# Nanobody substitutions against a Rhodopseudomonas ferredoxin domain

The target is a (2Fe-2S) ferredoxin domain-containing protein from Rhodopseudomonas.

Target sequence: MLICGKCLSKIDGGKKLKQALKAELKRAAAARGGKRPKLVTTSCLGICPKRAVVTASAGTLAWGEYVLVEDRAAANSASKLLDA

Starting nanobody, numbered sequentially along the chain: EVQLQASGGGLVQAGGSLRLSCAASGRTSSYATMAWFRQAPGKEREFVTAIRWYDDSTSYTDSVKGRFTISRDNAKNTVYLEMNSLKPEDTAVYYCATSDRYYYRNPYNEGRYDYWGQGTQVTVSS

Backbone model:
């Protein structure tokens, strides 16, 4: 799974948001009988939201989708990344 | 958790104009992409246009390019569809839909949209 490094560095609390997303991915993957996928930091994905971090999975990229992770939305975002 | 109310439909003569509105309630993050679809009688529902909330980028199906304009008002969580130079073939029920995903390509798949409005009828007479 991909997470934009530039987005993480630009927003307040980006490190906490990344850790919250990792935790929710672990929970959601375990509930689906799987292991937490690796979250790989990447360069800019072509959009620069002011208050969100751009993420993607293999499934979301197949649909031409990004998941934009806002503050306090890590659980919903984890589900979308896994269930694409 | 998201409700959409489409309005502004009606009966117009060919060449006329209408402005549709789609008012959304719920979290703004639920509107990463907002789109209009339409369904004519006896036909499959088809993509018309979409706007991405974070950068205002737009997509249009070819048959409406240059005639329809999608826009939004973030203060009111409302998306507008201005339809000009209307043709009888534009007759359909128009549905607004949202997804909390950003479609950098392929905004066309109705199955990827999570929330739908009831629709508003547009009828264009010749």
């Amino acid at each position: 799974m991909l997470i934009c490094g530039k987005c993480l560095s630009k927003i307040d609390g980006g490190k906490k948001l990344k850790q919250a997303l990792k935790a929710e991915l672990k929970r959601a993957a375990a509930a689906r009988g799987g292991k937490r996928p690796k979250l790989v930091t990447t360069s800019c994905l072509g959009i620069c939201p002011k208050r969100a971090v751009v993420t993607a999975s293999a499934g979301t990229l197949a649909w031409g989708e990004y998941v934009l992770v806002e503050d306090r939305a890590a659980a919903n975002s984890a589900s979308k990344l896994l269930d694409a | 958790e998201v409700q959409l109310q489409a309005s502004g439909g009606g009966l117009v003569q060919a060449g006329g104009s209408l402005r549709l509105s789609c008012a959304a309630s719920g979290r703004t993050s639920s509107y990463a992409t907002m789109a209009w679809f339409r369904q004519a009688p006896g036909k499959e529902r088809e993509f018309v246009t979409a706007i991405r909330w974070y950068d205002d980028s737009t997509s249009y199906t070819d048959s409406v390019k240059g005639r329809f304009t999608i826009s939004r008002d973030n203060a009111k969580n409302t998306v507008y569809l201005e339809m000009n130079s209307l043709k009888p073939e534009d007759t359909a029920v128009y549905y607004c839909a949202t997804s909390d995903r950003y479609y950098y390509r392929n905004p066309y798949n109705e199955g990827r949209y999570d929330y739908w409005g009831q629709g508003t009828q547009v009828t264009v007479s010749s």

Nothing here is measured in a lab: the structures are computed, and every effect is judged from the predicted interface.

## S30R and Y54M

The binder's S30, in CDR1, has no consistent target contact. Y54, in CDR2, rests against the target's P49 and L68 and hydrogen-bonds to E70.

This variant comes out ahead of the start in the prediction, and both substitutions are kept. R30 forms a salt bridge with target E70 and touches R51 despite their like charges. M54 retains P49, and binder Y31 gains contact with R51. The salt bridge may compensate for the lost hydrogen bond, but neither substitution can be credited alone.

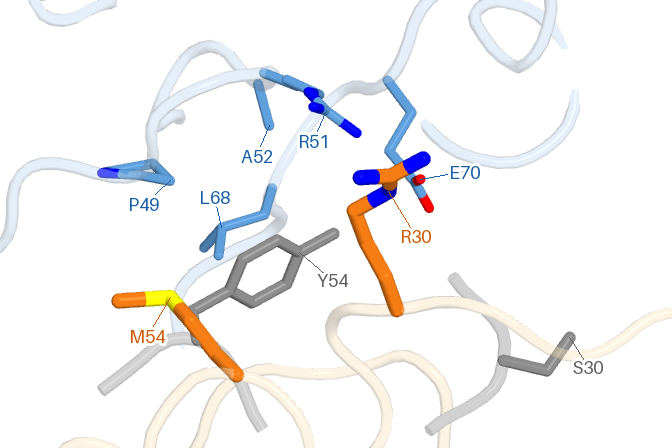
S30R and Y54M near target P49, R51, L68 and E70, with old side chains gray, new ones orange and target residues blue. These views use one predicted model apiece and draw its polar contacts as dashes; the description keeps to bonds found in a majority of the models.

## Y31K and Y104H

Binder Y31 lies against target P49, R51, A52, L68 and E70, and hydrogen-bonds to the R51 backbone. Y104, in CDR3, touches target L61 and G64 through Y66, with hydrogen bonds to the L61 and G64 backbones.

The pair falls far behind the best design so far in silico, and the model cannot place the nanobody reliably. Two well-connected tyrosines go at once, so either loss could be responsible.

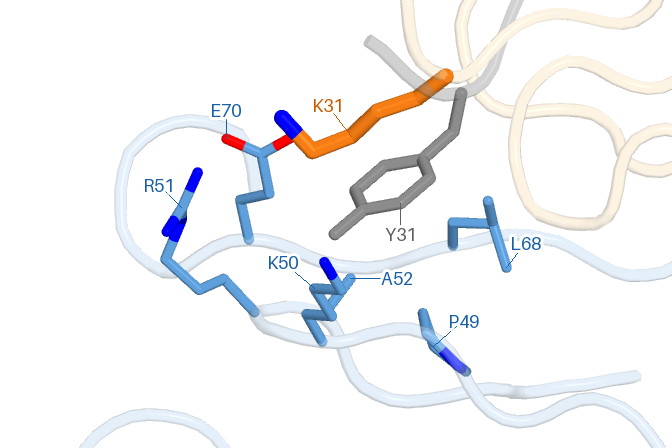
Y31K beside target P49, R51, A52, L68 and E70.

## Y102I

In CDR3, Y102 contacts target I47, Y66 and L68 and pairs backbone to backbone with Y66.

Isoleucine is predicted to improve binding and is carried forward. I102 faces different target residues: E65, V67 and K80. Binder Y103 takes over the tyrosine's former contacts, while R101 gains a backbone hydrogen bond with target L68, a salt bridge with E70 and contact with A73. CDR1 gives up some contacts, including the R30 salt bridge.

CDR3 appears to slide by one residue along the target's strand. Beta-branched isoleucine favors an extended backbone and suits the nonpolar V67, which may stabilize this alignment.

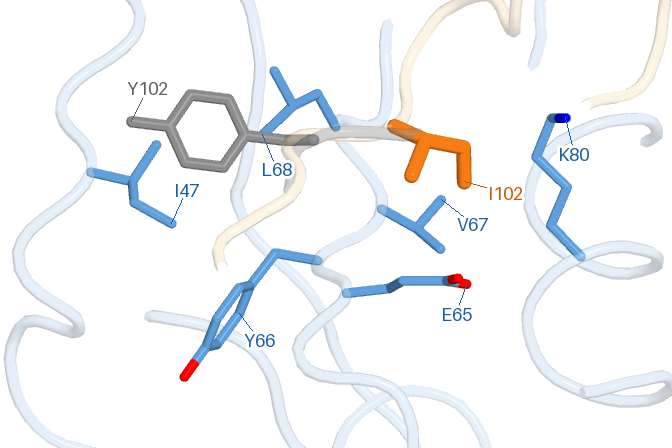
Y102I with target I47, E65, Y66, V67, L68 and K80.

## S29K and I102K

S29, in CDR1, only grazes target E70, while I102 sits against E65, V67 and K80.

The variant underperforms badly in silico, with no dependable binding mode. Lysine at 102 would put a charge beside the target's V67 and the like-charged K80. That is a plausible cause, although S29K may contribute.

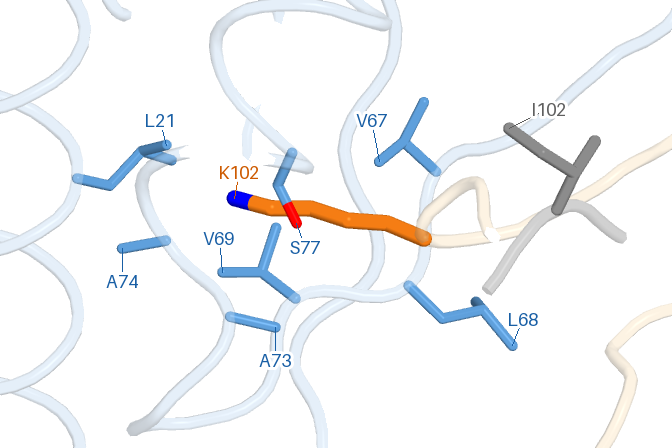
I102K overlaid on the earlier pose, near target V67, L68, V69 and A73.

## R30W and Y103V

Binder R30 touches target R51. Y103 lies against target I47 and L68 and shares a backbone hydrogen bond with Y66.

These substitutions are predicted to impair binding severely, and no convincing complex emerges. Valine may be too short to span I47 and L68, or the bulky tryptophan may disturb CDR1.

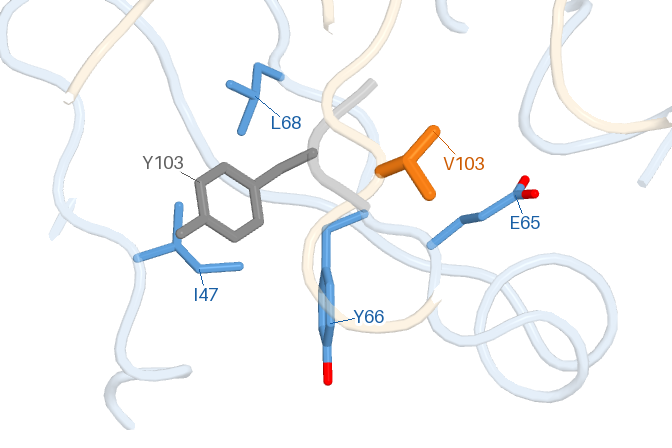
Y103V superimposed on the earlier pose, with target I47, E65, Y66 and L68.

## W53S

W53, in CDR2, makes no lasting contact with the target.

Serine comes out behind in the prediction. It makes no contact either, and binder R30 even regains its salt bridge with target E70, so the contacts do not explain the drop. The tryptophan may help shape the binder's loops.

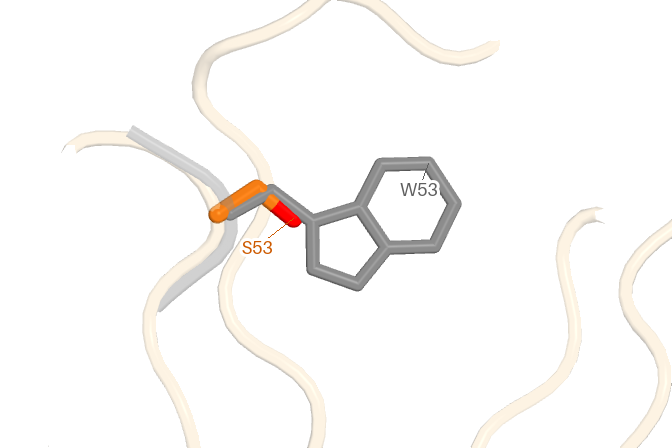
W53S, with no target residue close enough to be drawn.

## Y31R and Y103F

Binder Y31 covers target P49, A52, L68 and E70 and hydrogen-bonds to the R51 backbone. Y103 holds I47, L68 and the Y66 backbone.

Predicted binding is much worse, and the nanobody shifts. R31 finds no stable partner, and F103 moves to target E65. Binder D100 replaces R101 in pairing with the L68 backbone, and R101 also loses E70 and A73. CDR3 seems to slip out of alignment, perhaps because one or both tyrosines anchor it.

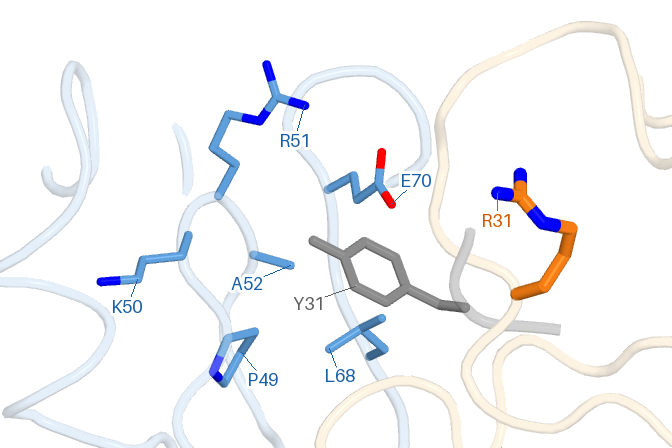
Y31R near target P49, R51, A52, L68 and E70.

## Y104F and R105H

Binder Y104 now rests on target E65. R105 lies along I47 and Y66 and hydrogen-bonds to the L45 and G64 backbones.

This variant underperforms the best design so far in silico. F104 still touches E65, and H105 keeps G64 and Y66 but loses L45 and I47. Binder R101 also loses its E70 salt bridge. Histidine's shorter reach is a likely factor, though it is not tested alone.

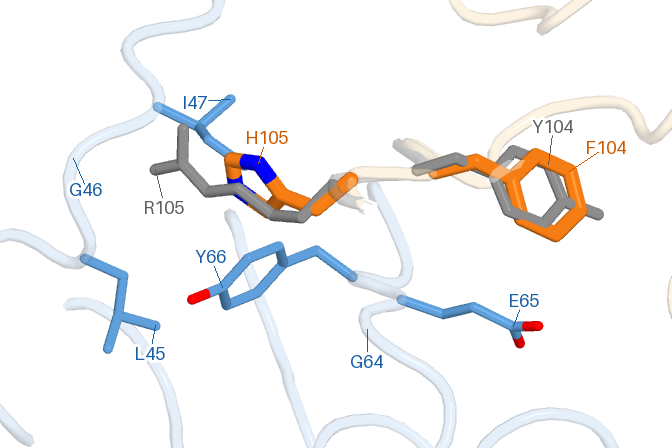
Y104F and R105H with target L45, I47, G64, E65 and Y66.

## R112K

R112, in CDR3, touches target W63 and E65 and forms a salt bridge with the latter.

Lysine lands far behind in the prediction. It keeps those same interactions, and binder Y103 loses target L68, which hardly explains so large a drop. Arginine's flat guanidinium group may fit between a tryptophan and a carboxylate better than an amine does.

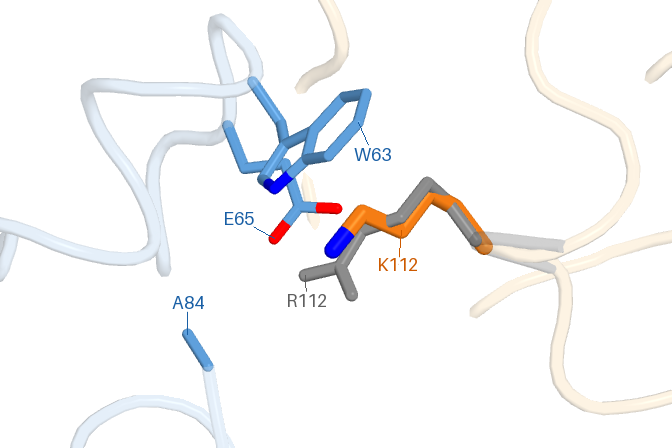
R112K beside target W63, E65 and A84.

## Y31S and Y103F

Binder Y31 occupies the target patch around P49, A52 and L68, while Y103 meets I47, L68 and the Y66 backbone.

The pair is predicted to impair binding greatly, and its placement is uncertain. Lysine, arginine and serine at 31 have all accompanied large losses, suggesting that the ring matters. Each came with another substitution, however, and the missing hydroxyl at 103 could also be costly.

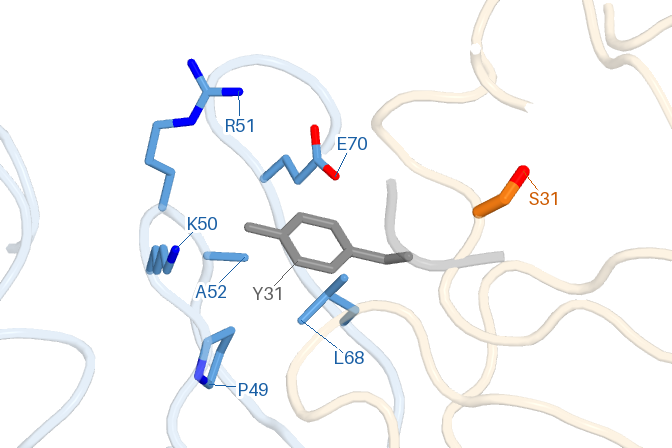
Y31S with target P49, R51, A52, L68 and E70.

## Y104K and E110T

Binder Y104 leans on target E65, and E110, also in CDR3, has no persistent target contact.

The variant outperforms in silico and becomes the best design so far. K104 forms a salt bridge with E65, T110 stays clear of the target, and binder Y103 loses L68. Placing a positive charge by the glutamate is the apparent benefit, though removing the negative charge at 110 may help too.

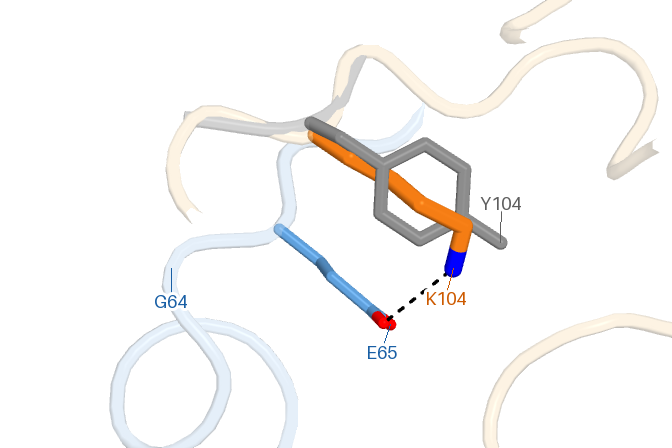
Y104K next to target G64 and E65.

## R101K and R112Y

Binder R101 pairs with the target's L68 backbone and forms a salt bridge with E70. R112 contacts W63 and has its own salt bridge with E65.

Together the substitutions come out far behind in the prediction. K101 preserves both interactions. Y112 touches target T60, E65 and A84 but loses W63 and the salt bridge, and binder M54 loses target C48. This points toward position 112 without isolating it.

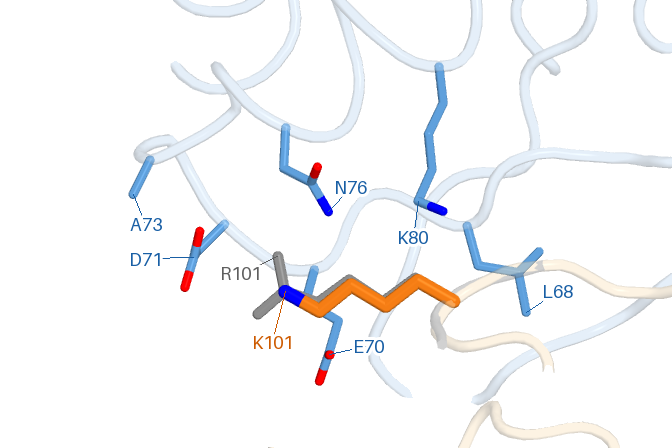
R101K near target L68, E70, A73 and N76.

## R101G and Y103T

Binder R101 engages target E70 and the L68 backbone. Y103 touches I47 and pairs with the Y66 backbone.

The prediction shows a steep decline. Both backbone hydrogen bonds survive, but G101 cannot reach E70, and T103 trades I47 for contact with Y66. Binder S29 gains a hydrogen bond to E70, while D114 loses its salt bridge with target K80. Backbone pairing alone seems insufficient, and glycine may also loosen the loop.

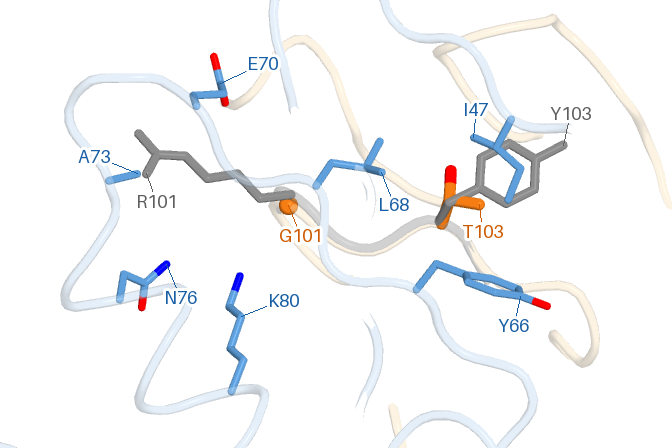
R101G and Y103T with target I47, Y66, L68 and E70.

## R101H

This time only R101 changes, the binder residue linked to target E70 and the L68 backbone.

Predicted binding is about level, so arginine stays. H101 keeps the backbone pairing, hydrogen-bonds to E70 and touches A73, while binder Y103 regains L68. These contacts apparently make up for the salt bridge, suggesting that a positive charge is optional here.

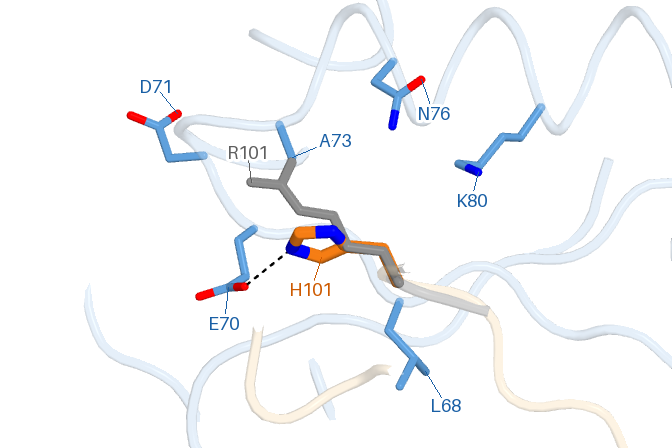
R101H beside target L68, E70 and A73.

## N106L

N106, in CDR3, only brushes target W63 and G64.

Leucine underperforms by a wide margin in silico, and the model settles on no reliable pose. Such light contacts do not account for that. Asparagine can adopt turn conformations that are awkward for leucine, so it may support the shape of CDR3.

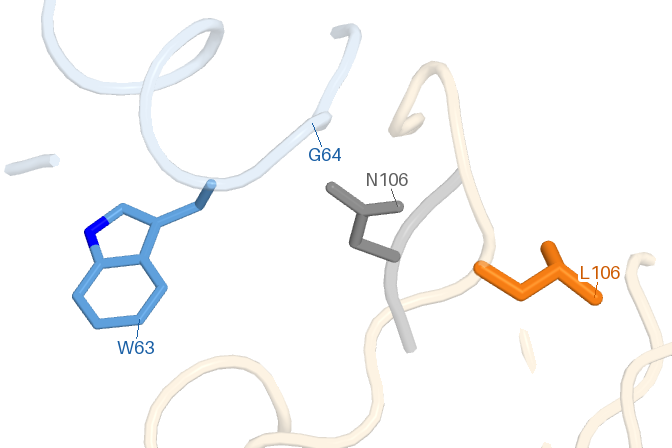
N106L overlaid on the earlier pose, near target W63 and G64.

## D100L and N109T

In CDR3, the backbone of D100 hydrogen-bonds to target K80, and N109 rests against W63.

The pair is predicted to impair binding sharply. L100 has no consistent contact, and T109 only skims W63. Binder I102 loses target V67 and K80, and M54 loses C48, although R101 gains A74 and Y103 gains Y66. Either substitution could be unseating the loop.

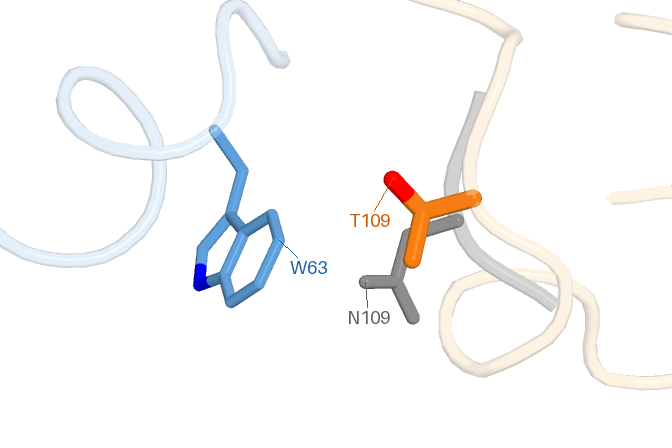
N109T next to target W63.

## R112K alongside K104 and T110

Binder R112 still contacts target W63 and forms a salt bridge with E65, which K104 now shares.

Lysine comes out behind in this prediction too, though less severely. K112 touches both residues but forms no salt bridge, and binder R101's new hydrogen bonds to target N76 and S77 evidently do not compensate. Lysine falls short with or without the bridge, so arginine's shape probably matters beyond its charge.

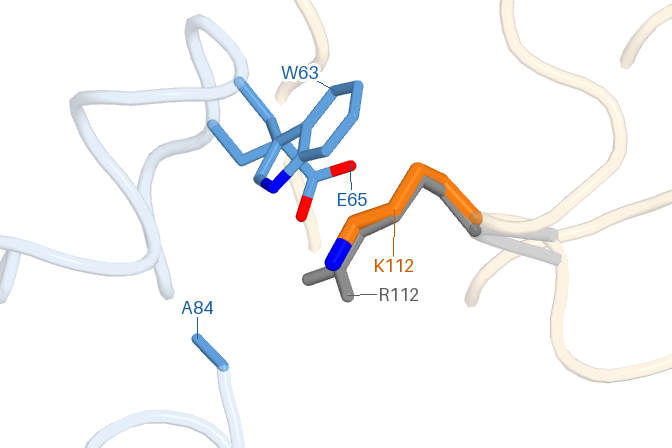
R112K with target W63, E65 and A84.

## The resulting design and what the target wants

The best design overall carries S30R, Y54M, Y102I, Y104K and E110T. It comes out far ahead of the start in the prediction, with moderate confidence in the modelled interface.

Final sequence: EVQLQASGGGLVQAGGSLRLSCAASGRTSRYATMAWFRQAPGKEREFVTAIRWMDDSTSYTDSVKGRFTISRDNAKNTVYLEMNSLKPEDTAVYYCATSDRIYKRNPYNTGRYDYWGQGTQVTVSS

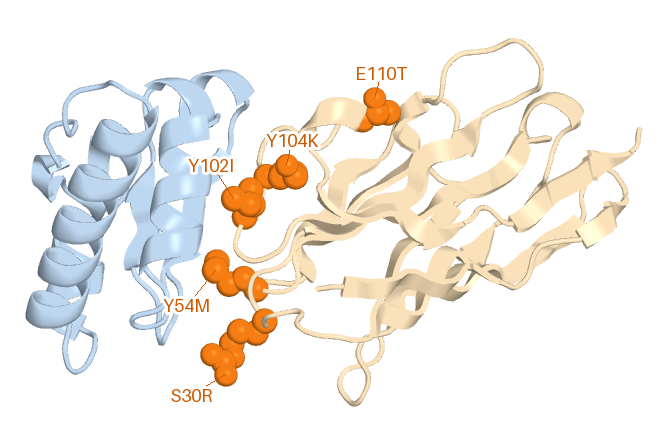
The final complex, with the target pale blue, the binder pale orange and the side chains that differ from the start as orange spheres.

The predictions favor a CDR3 running along the target's strand, with binder positions 101, 103 and 105 paired to the backbones of L68, Y66 and G64. Its side chains appear to matter as well: arginine or histidine at 101 for target E70, isoleucine at 102 for V67, tyrosine at 103 for I47, and a long arginine at 105 reaching L45.

Target E65 appears to welcome positive charge from binder K104 and R112, with R112 and N109 also covering W63. Target K80 is met by the binder's D114 and D100 backbone. Around target P49, the favored binder residues are an aromatic Y31 and a nonpolar M54.

The clearest things to avoid, each tested alone, are lysine at 112, leucine at 106 and serine at 53. The last two suggest that residues with little target contact can still support the interface. Paired substitutions also argue, less directly, against replacing Y31 or Y103, adding charge at 102, or removing the side chain at 101.